The target is an OB domain-containing protein of the replication protein A type, from Pteromalinae wasps. Its site spans several strands, neighbouring loops and part of a helix, and the binder is an antibody Fv.

Target sequence: MEIDSINSGDFIDIVGIIRNIGEVENIKDDTFVKREVTLKDDLKNELTIVLWNKNAKSFNGNVNDVMSIKAGKVVEYKGIKKVSVLSITILKFNDKSIPEVKRLLKEMIAAKEED

Starting binder: VH: QVQLVQSGAEVKKPGSSVKVSCKASGGPVRRLGISWVRQAPGQGLEWMGWIIPIYGDTNYAQKFQGRVIITADESSNTAYMELNSLKSEDTAVYYCAKGPLAGFAYMRARGSLRFDIWGQGTMVTVSS VL: DIVLTQTPLSLPVSLGDQASISCRSSQSLLHGNGNTYLHWYLQKPGQSPKLLIYKVSERASGVPDRFSGSGSGTDFTLKISRVEAEDLGVYFCSQSDFDDTLTFGAGTKLELK

Co-folded model of the target and the binder:
């Protein structure tokens, strides 16, 4: 299952594991701030989440948290598809009421114990 | 390639319930968005609802809210549609169908609901 | 619920004709992101429906280019440039909203004169 099955302009609901939390970046002479977060699924697919302004500054997730996103917008920059967080976008961390979040958290615990 | 195979035809009495199964092969049901669509004899298509097992989310058409229950069982790789309080106008072929797969541990692309793979249909006849 | 009205309900044709089928919605299908989620299906006799066109004008995999879709807002059209025997059946339009609540049109039967 490939990230290429989504199109620029689509709103998507996804679940993924936070692999990287980028630094806050100033854009247009400090008019805007941006932060990029990298999600990975259990099939080694990766997806970049773009947060803006308050959402970028106040991001409180941690690496290896499982993040759920409802209504993130697919955008494309230089041929790379990313998911932008908008005002309608809902983000949650480690929400075990979501079956896939619970499953991924269990798998990550099992993987650590094998190591 | 995903395939959807449905349970066999059923004859039911008014007031009873029916539960139609939709077994997936070629991919895990938890990664699919499964919809149920029915078609009364000689009539058009009527969407009933969907399930997205990853989120545990369901959405039911208003007409069926309160009478339909859509579930998915990961261990048997099967989705189910249960329709309660059957009437003669519920006589129809019931289809399960899926939308295109997403490339990430899938939820859904909102507004994009469409059906690229359909089950073969299950005839449910409601008569006294 | 959004109502989709298809016209005509029955369309008699000869093989080789052009065919045009209309789908009109009770409200605009233009979403805030600029997309329109209007789709077309063909159901041949005794078969499950098959996706033909999605997002107004995009042909599904394996669909011949004699099928084309167009329209915007509330008015949409499916055209078949040269009808073949395999094209006979009932055509349905569908739409889905932001929460993926979906409705179908009543269908247009494409049949031989």
């Amino acid at each position: 299952m490939e990230i290429d099955s989504i199109n620029s302009g689509d709103f998507i609901d996804i679940v993924g594991i936070i692999r990287n939390i980028g630094e806050v970046e100033n854009i247009k002479d400090d008019t805007f701030v941006k932060r990029e977060v990298t999600l990975k699924d259990d099939l080694k697919n990766e997806l970049t989440i773009v947060l803006w302004n308050k959402n970028a500054k106040s991001f409180n997730g941690n690496v290896n948290d499982v993040m759920s996103i409802k209504a993130g917008k697919v955008v494309e920059y230089k041929g790379i598809k990313k998911v932008s967080v908008l005002s309608i976008t809902i983000l949650k961390f480690n929400d075990k009421s979501i079956p896939e979040v619970k499953r991924l958290l269990k798998e990550m615990i099992a993987a650590k114990e094998e190591d | 390639q995903v395939q959807l195979v449905q349970s066999g035809a059923e004859v039911k009495k008014p007031g009873s319930s029916v539960k139609v199964s939709c077994k997936a092969s070629g991919g895990p049901v938890r990664r699919l968005g499964i919809s149920w669509v029915r078609q009364a004899p000689g009539q058009g298509l009527e969407w009933m609802g969907w399930i997205i097992p990853i989120y545990g989310d369901t959405n039911y058409a208003q007409k069926f809210q309160g009478r339909v229950i859509i579930t998915a069982d990961e261990s048997s790789n099967t989705a189910y549609m249960e329709l309660n309080s059957l009437k003669s106008e519920d006589t129809a072929v019931y289809y399960c169908a899926k939308g295109p797969l997403a490339g990430f541990a899938y939820m859904r692309a909102r507004g994009s609901l469409r059906f690229d793979i359909w089950g073969q249909g299950t005839m449910v006849t409601v008569s006294s | 619920d959004i109502v989709l009205t298809q016209t005509p309900l029955s369309l008699p044709v000869s093989l080789g004709d052009q065919a045009s089928i209309s789908c009109r919605s009770s409200q605009s299908l233009l979403h805030g992101n600029g997309n329109t989620y209007l789709h077309w299906y063909l159901q041949k006799p005794g078969q499950s429906p098959k996706l033909l066109i999605y997002k107004v004008s995009e042909r599904a995999s394996g669909v011949p280019d004699r099928f084309s879709g167009s329209g915007s807002g509330t008015d949409f059209t499916l055209k078949i440039s040269r009808v073949e025997a395999e094209d006979l059946g009932v055509y349905f339009c569908s739409q889905s909203d932001f929460d993926d609540t979906l409705t179908f049109g009543a269908g247009t039967k494409l049949e031989l004169k």

All structures, and all verdicts on whether binding rises, falls or holds, come from computation rather than measurement. Numbering is sequential along each chain. Binder residues are labelled heavy-chain or light-chain, and unlabelled residues are the target's. Each variant is built on and compared with the incumbent, the best design so far.

Heavy-chain R108, in CDR-H3, forms a backbone hydrogen bond and a salt bridge with D13, while light-chain K55 grazes N7. True or false: with heavy-chain R108→N and light-chain K55→R, predicted binding falls below the incumbent's. True. The asparagine hydrogen-bonds to D13 but cannot pair charges with it. New salt bridges, including light-chain R55 to D10, apparently fail to offset that loss and a broken bridge between heavy-chain D57 and K70.

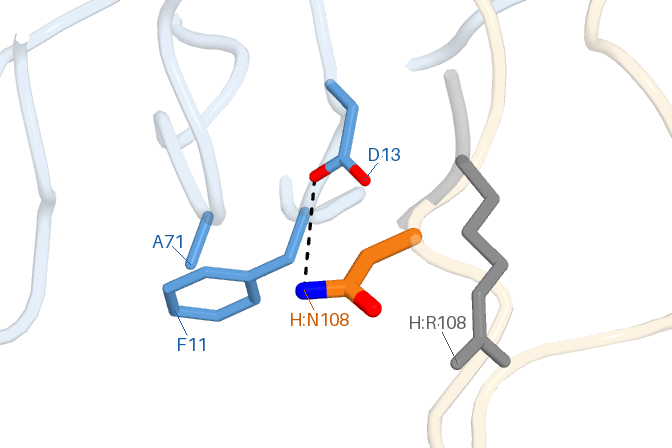
Heavy-chain R108→N near F11, D13 and A71, old binder overlaid on the new pose, with the old side chain gray, the new orange and target residues blue. The close-ups each come from a single predicted structure, whose polar contacts are dashed; the discussion ignores those that don't recur across predictions.

Heavy-chain Y55, in CDR-H2, lies against D13, V15, K70 and I98 and hydrogen-bonds to the I69 backbone. Is heavy-chain Y55→F, together with heavy-chain R108→F at the D13 bridge, harmful or helpful? Neither; the prediction is roughly neutral. Heavy-chain F55 gives up the hydrogen bond and adds I14, while heavy-chain F108 only brushes the target. A gain at one position may mask a loss at the other.

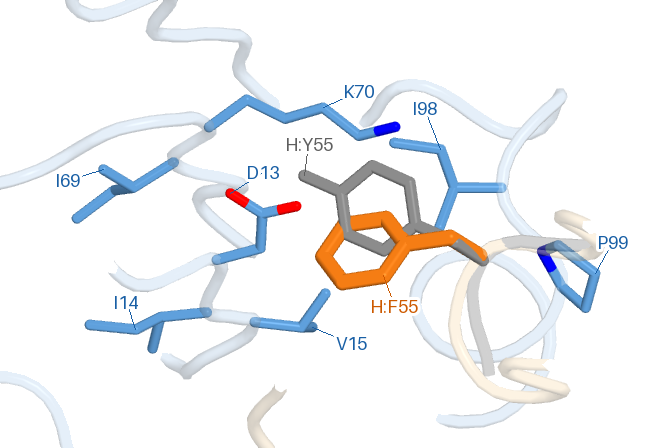
Heavy-chain Y55→F among D13, I14, V15, I69, K70 and I98.

In CDR-H1, heavy-chain R30 bridges to E100 and rests against R103, and heavy-chain R31 skims L43. Is the heavy-chain R30→E, R31→M variant a stronger binder? No, it is predicted to be far weaker. Neither new residue holds a steady contact. Replacing two positive charges and adding a negative one probably suits this acid-rich surface poorly.

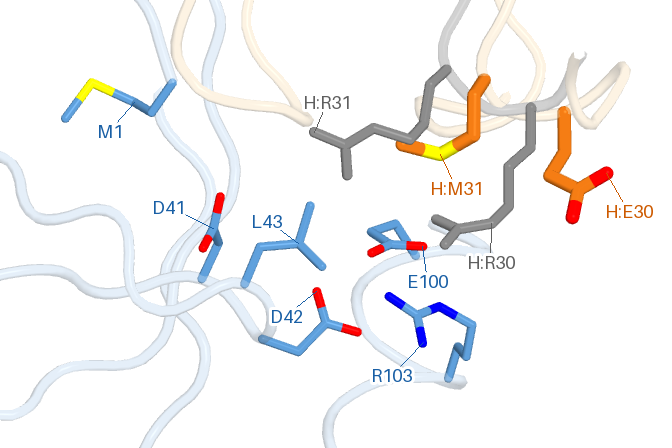
Heavy-chain R30→E and R31→M with D41, D42, L43, E100 and R103.

Heavy-chain I54 touches E100 and shares a backbone hydrogen bond with it, next to heavy-chain Y55 and its bond to I69. Would heavy-chain I54→T with Y55→F likely compromise the hold? Unlikely; the modelled hold tightens, and this variant becomes the incumbent. Threonine keeps the E100 contacts and phenylalanine again reaches I14, although heavy-chain R30 loses its salt bridge. A plain ring may suit this largely nonpolar patch, but neither swap is tested alone.

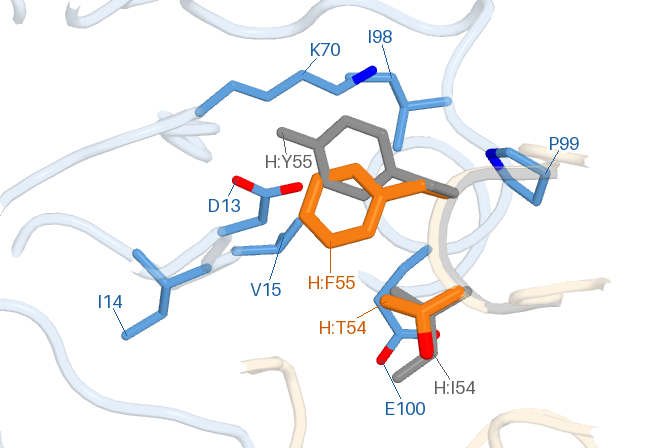
Heavy-chain I54→T and Y55→F beside I14, V15, K70, I98 and E100.

Heavy-chain M107 nestles against I6, I12 and I14, and heavy-chain R108 pairs with D13. Is binding preserved in the heavy-chain M107→I, R108→Y variant? No, computed binding is reduced. Isoleucine misses I6, and tyrosine keeps only the backbone bond to D13. Shorter reach, lost charge or both could be responsible.

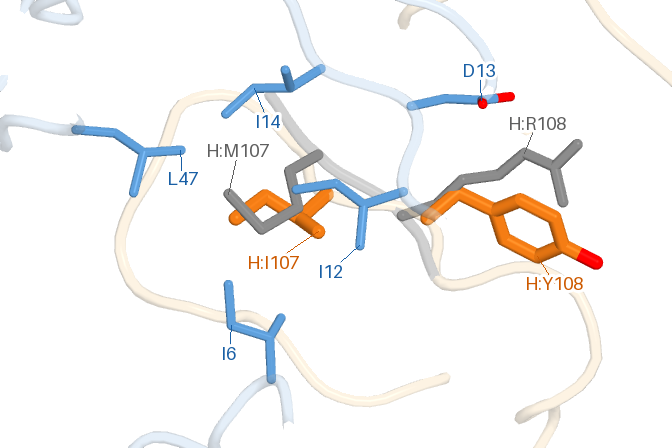
Heavy-chain M107→I and R108→Y with I6, I12, D13, I14 and L47.

Heavy-chain T54 sits on E100, while heavy-chain L101 has no lasting contact. True or false: with heavy-chain T54→I and L101→G, the binder is expected to bind less well than the incumbent. False; it is expected to bind just as well. Isoleucine retains the E100 contacts, glycine grazes S5, and heavy-chain R30 regains its bridge. The backbone bond to E100 works with either side chain, which may explain the tolerance.

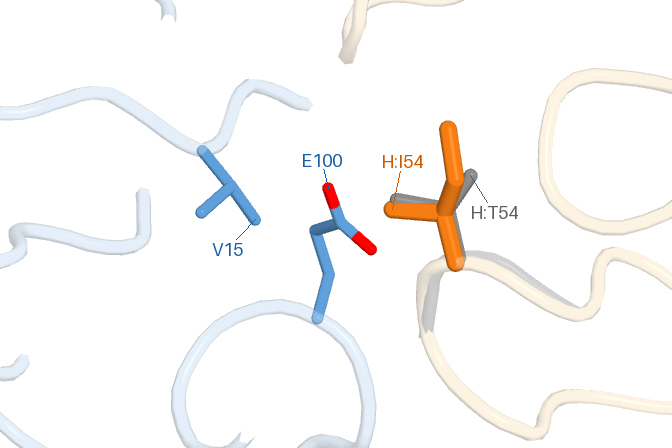
Heavy-chain T54→I beside V15 and E100.

Heavy-chain F104 lies among I14, L39, K40, D41, N45, E46 and L47, whereas heavy-chain L101 has no firm partner. Is heavy-chain F104→Y with L101→M harmful or helpful to the complex? Neither, by prediction. Methionine brushes I3 and D4, and tyrosine keeps only D41. The contacts do not explain why losing so much packing costs so little.

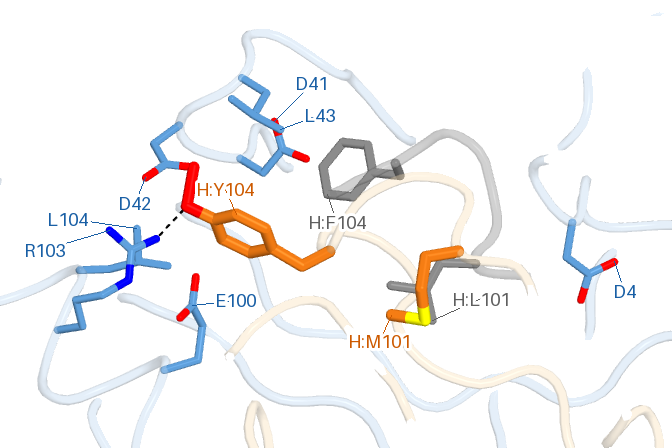
Heavy-chain F104→Y and L101→M near D4, D41, D42 and L43, with the old binder overlaid on the new pose.

Heavy-chain Y106 hydrogen-bonds to D42, E100, R103 and the V15 backbone, while heavy-chain R114 makes no steady contact. Is the heavy-chain Y106→F, R114→M variant a stronger binder? No, it is modelled to bind about as well. Phenylalanine loses those bonds but still touches D41 and E100. New packing may compensate, as methionine meets S5, heavy-chain P100 meets I3 and S5, and heavy-chain M107 meets L47.

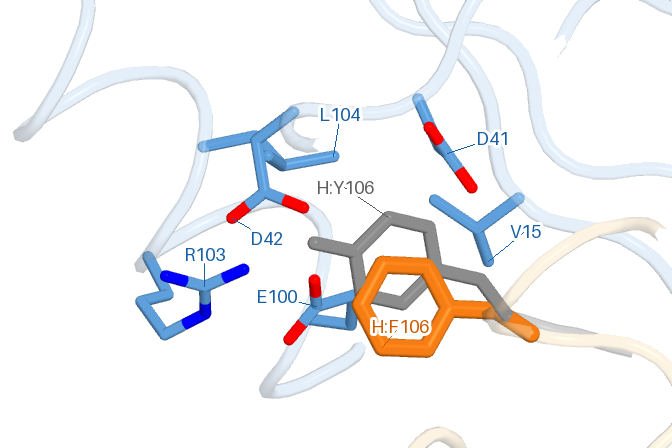
Heavy-chain Y106→F with V15, D41, D42, E100 and R103.

Heavy-chain F104 spans the patch from I14 to L47, and heavy-chain D116 has no stable target contact. Would heavy-chain F104→I with D116→E likely compromise the hold? Yes, the predicted hold weakens. Isoleucine reaches only D41 and N45, and glutamate finds no partner. Since tyrosine also shed contacts but was tolerated, an aromatic ring itself may matter here.

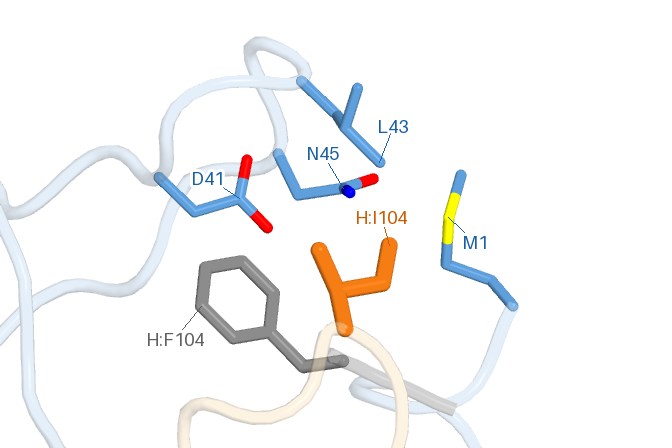
Heavy-chain F104→I near M1, D41, L43 and N45, with the old binder overlaid on the new pose.

Heavy-chain A109 lightly touches D10, F11 and I12, and heavy-chain L101 lacks a steady partner. Is binding preserved in the heavy-chain L101→T, A109→V variant? Preserved and improved, the prediction says, so this is the new incumbent. Valine settles against D10 and I12, threonine skims E2 and D4, and heavy-chain P100 gains I3. Valine plausibly fills space that alanine left open, though the credit belongs to the pair.

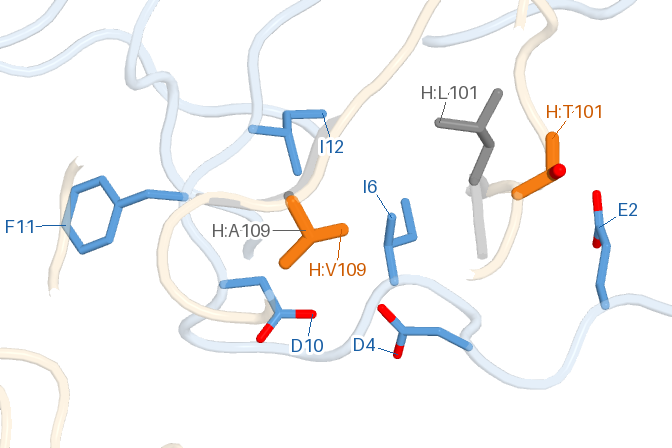
Heavy-chain L101→T and A109→V with E2, D4, D10, F11 and I12.

Light-chain N35, in CDR-L1, hydrogen-bonds to D10, and heavy-chain R108 bridges to D13. True or false: heavy-chain R108→F with light-chain N35→Q lowers predicted binding. True. Phenylalanine keeps just the backbone bond, and glutamine only grazes N7, S8 and D10. Heavy-chain P100 also leaves I3 and D4, and heavy-chain R114 loses a bridge to D4. The weakened grip on these aspartates probably outweighs gains elsewhere.

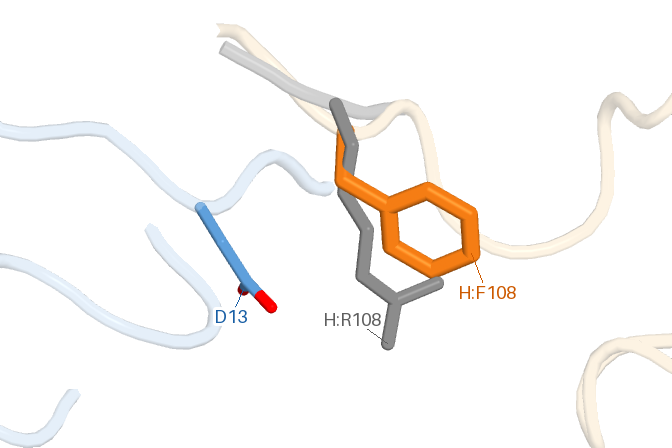
Heavy-chain R108→F beside D13.

Light-chain Y54, in the framework, makes no regular contact, while light-chain N35 bonds to D10. Is light-chain N35→Y with Y54→I harmful or helpful? Neither; the computed effect is about neutral. The new tyrosine hydrogen-bonds to the S8 backbone and rests on G9, perhaps a fair trade for D10. Isoleucine gains no contact.

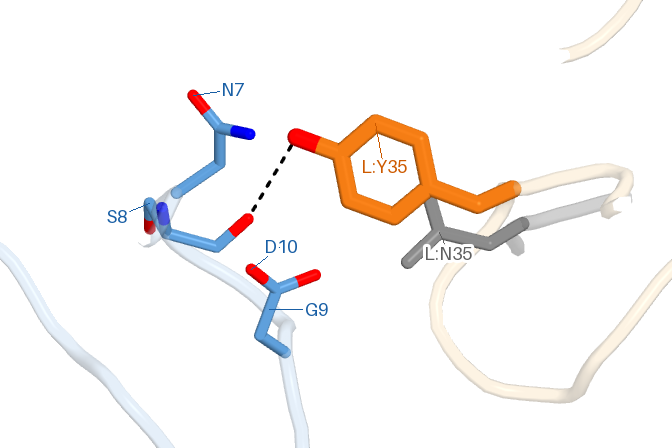
Light-chain N35→Y with N7, S8, G9 and D10.

Heavy-chain T54 contacts E100, and heavy-chain R108 holds D13. Is the heavy-chain T54→I, R108→F variant a stronger binder? No, it is expected to be much weaker. Both backbone bonds survive, but the D13 bridge goes, as do the heavy-chain P100 and R114 contacts with I3 and D4. Isoleucine was tolerated earlier, so losing arginine is the likelier cause, although that too was tolerated once, alongside heavy-chain Y55→F.

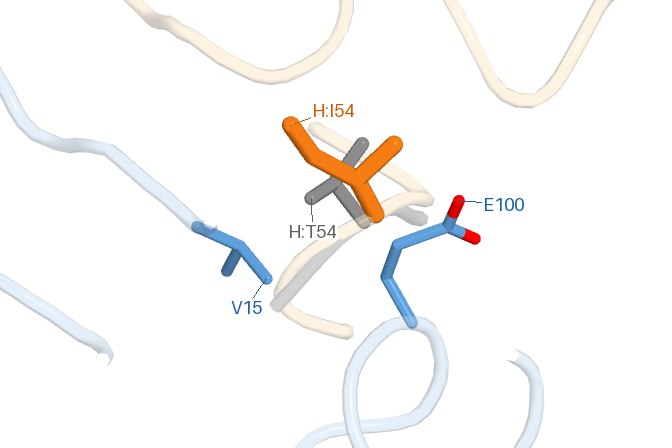
Heavy-chain T54→I next to V15 and E100.

Heavy-chain T101 brushes E2 and D4, and heavy-chain R114 forms a salt bridge with D4. Would heavy-chain T101→N with R114→K likely compromise the hold? Unlikely; the modelled hold stays about the same. Asparagine grazes E2 and lysine has no steady contact, suggesting that the D4 bridge contributes little.

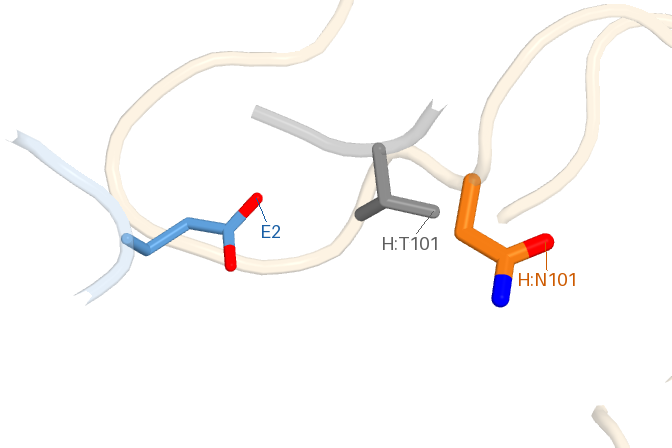
Heavy-chain T101→N beside E2.

Heavy-chain G56 just reaches P99, and light-chain F98, in CDR-L3, lies against F11 and A71. Is binding preserved with heavy-chain G56→I and light-chain F98→L? No, predicted binding drops sharply. Isoleucine presses on P99, but leucine loses both partners and heavy-chain R110 leaves A71. The lost aromatic packing is a likely cause, though replacing glycine could also strain CDR-H2.

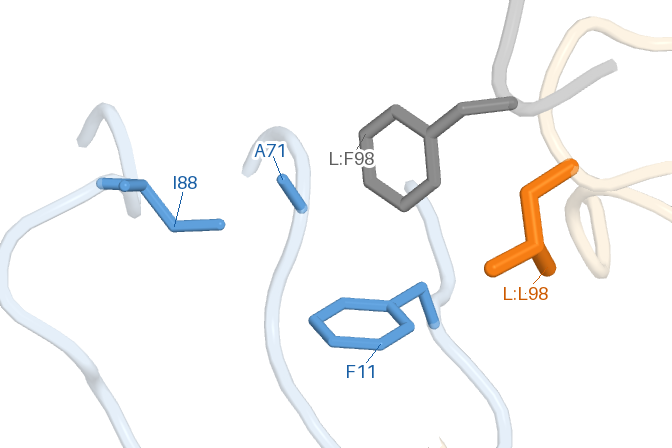
Light-chain F98→L with F11, A71 and I88.

Heavy-chain F104 covers its broad patch, including D41 and E46, and heavy-chain R108 pairs with D13. True or false: with heavy-chain F104→E and R108→N, the binder is computed to bind less well. True. Glutamate makes no stable contact, plausibly repelled by those acids, and heavy-chain A105 lets go of D41. Asparagine again offers D13 hydrogen bonding without a countercharge.

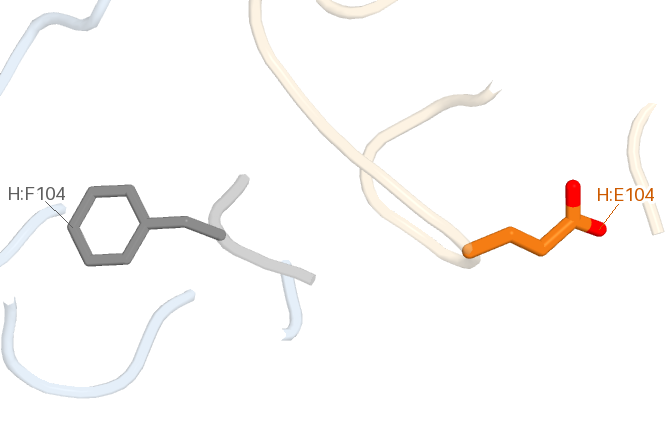
Heavy-chain F104→E, with the old binder overlaid on the new pose and no target residue close enough to draw.

Heavy-chain Y106 bonds to D42, E100 and R103, and heavy-chain R108 bridges to D13. Is heavy-chain Y106→F with R108→F harmful or helpful? Very harmful, by prediction. Both phenylalanines keep their backbone bonds, but the side-chain hydrogen bonds and the bridge vanish, along with contacts to I3 and D4. Each swap was tolerated once with another partner, so removing both polar anchors together may be too much.

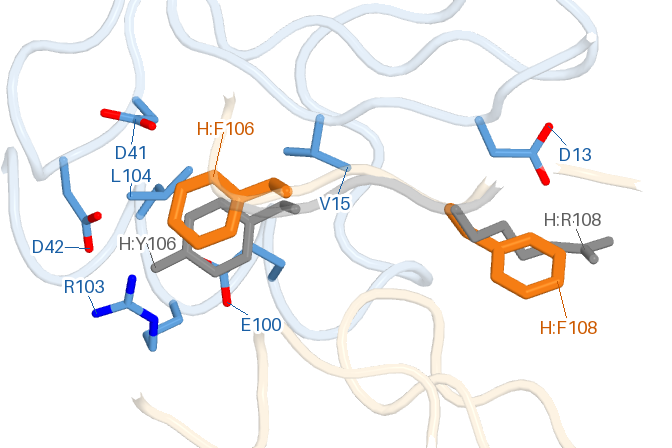
Heavy-chain Y106→F and R108→F with D13, V15, D41, D42, E100 and R103.

The best design overall carries heavy-chain I54→T, Y55→F, L101→T and A109→V. It is predicted to bind far better than the start, with a confidently modelled interface.

Final binder: VH: QVQLVQSGAEVKKPGSSVKVSCKASGGPVRRLGISWVRQAPGQGLEWMGWIIPTFGDTNYAQKFQGRVIITADESSNTAYMELNSLKSEDTAVYYCAKGPTAGFAYMRVRGSLRFDIWGQGTMVTVSS VL: DIVLTQTPLSLPVSLGDQASISCRSSQSLLHGNGNTYLHWYLQKPGQSPKLLIYKVSERASGVPDRFSGSGSGTDFTLKISRVEAEDLGVYFCSQSDFDDTLTFGAGTKLELK

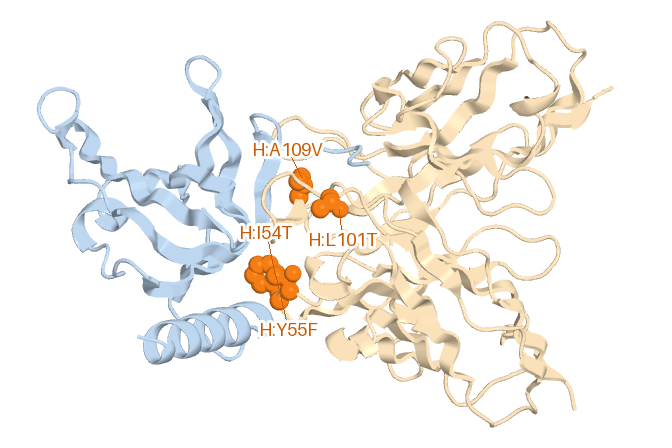
The final complex, with the target pale blue, the binder pale orange and side chains that differ from the start as orange spheres.

The predictions favor a CDR-H3 that makes backbone bonds with F11, D13 and V15, with arginines at heavy-chain 108 and 110 meeting D13. They favor aromatic rings at heavy-chain 104, near L39 and L47, and at light-chain 98, against F11 and A71. The best design also has tyrosine at heavy-chain 106 for hydrogen bonding, and nonpolar methionine at 107, valine at 109 and phenylalanine at 55 for packing around I12 and I14. Heavy-chain 101 and 114 appear permissive. Mostly from paired swaps, the predictions argue against removing the charge at heavy-chain 108, trading those aromatic rings for aliphatic side chains, and placing acids at heavy-chain 30 or 104 on this already acidic surface.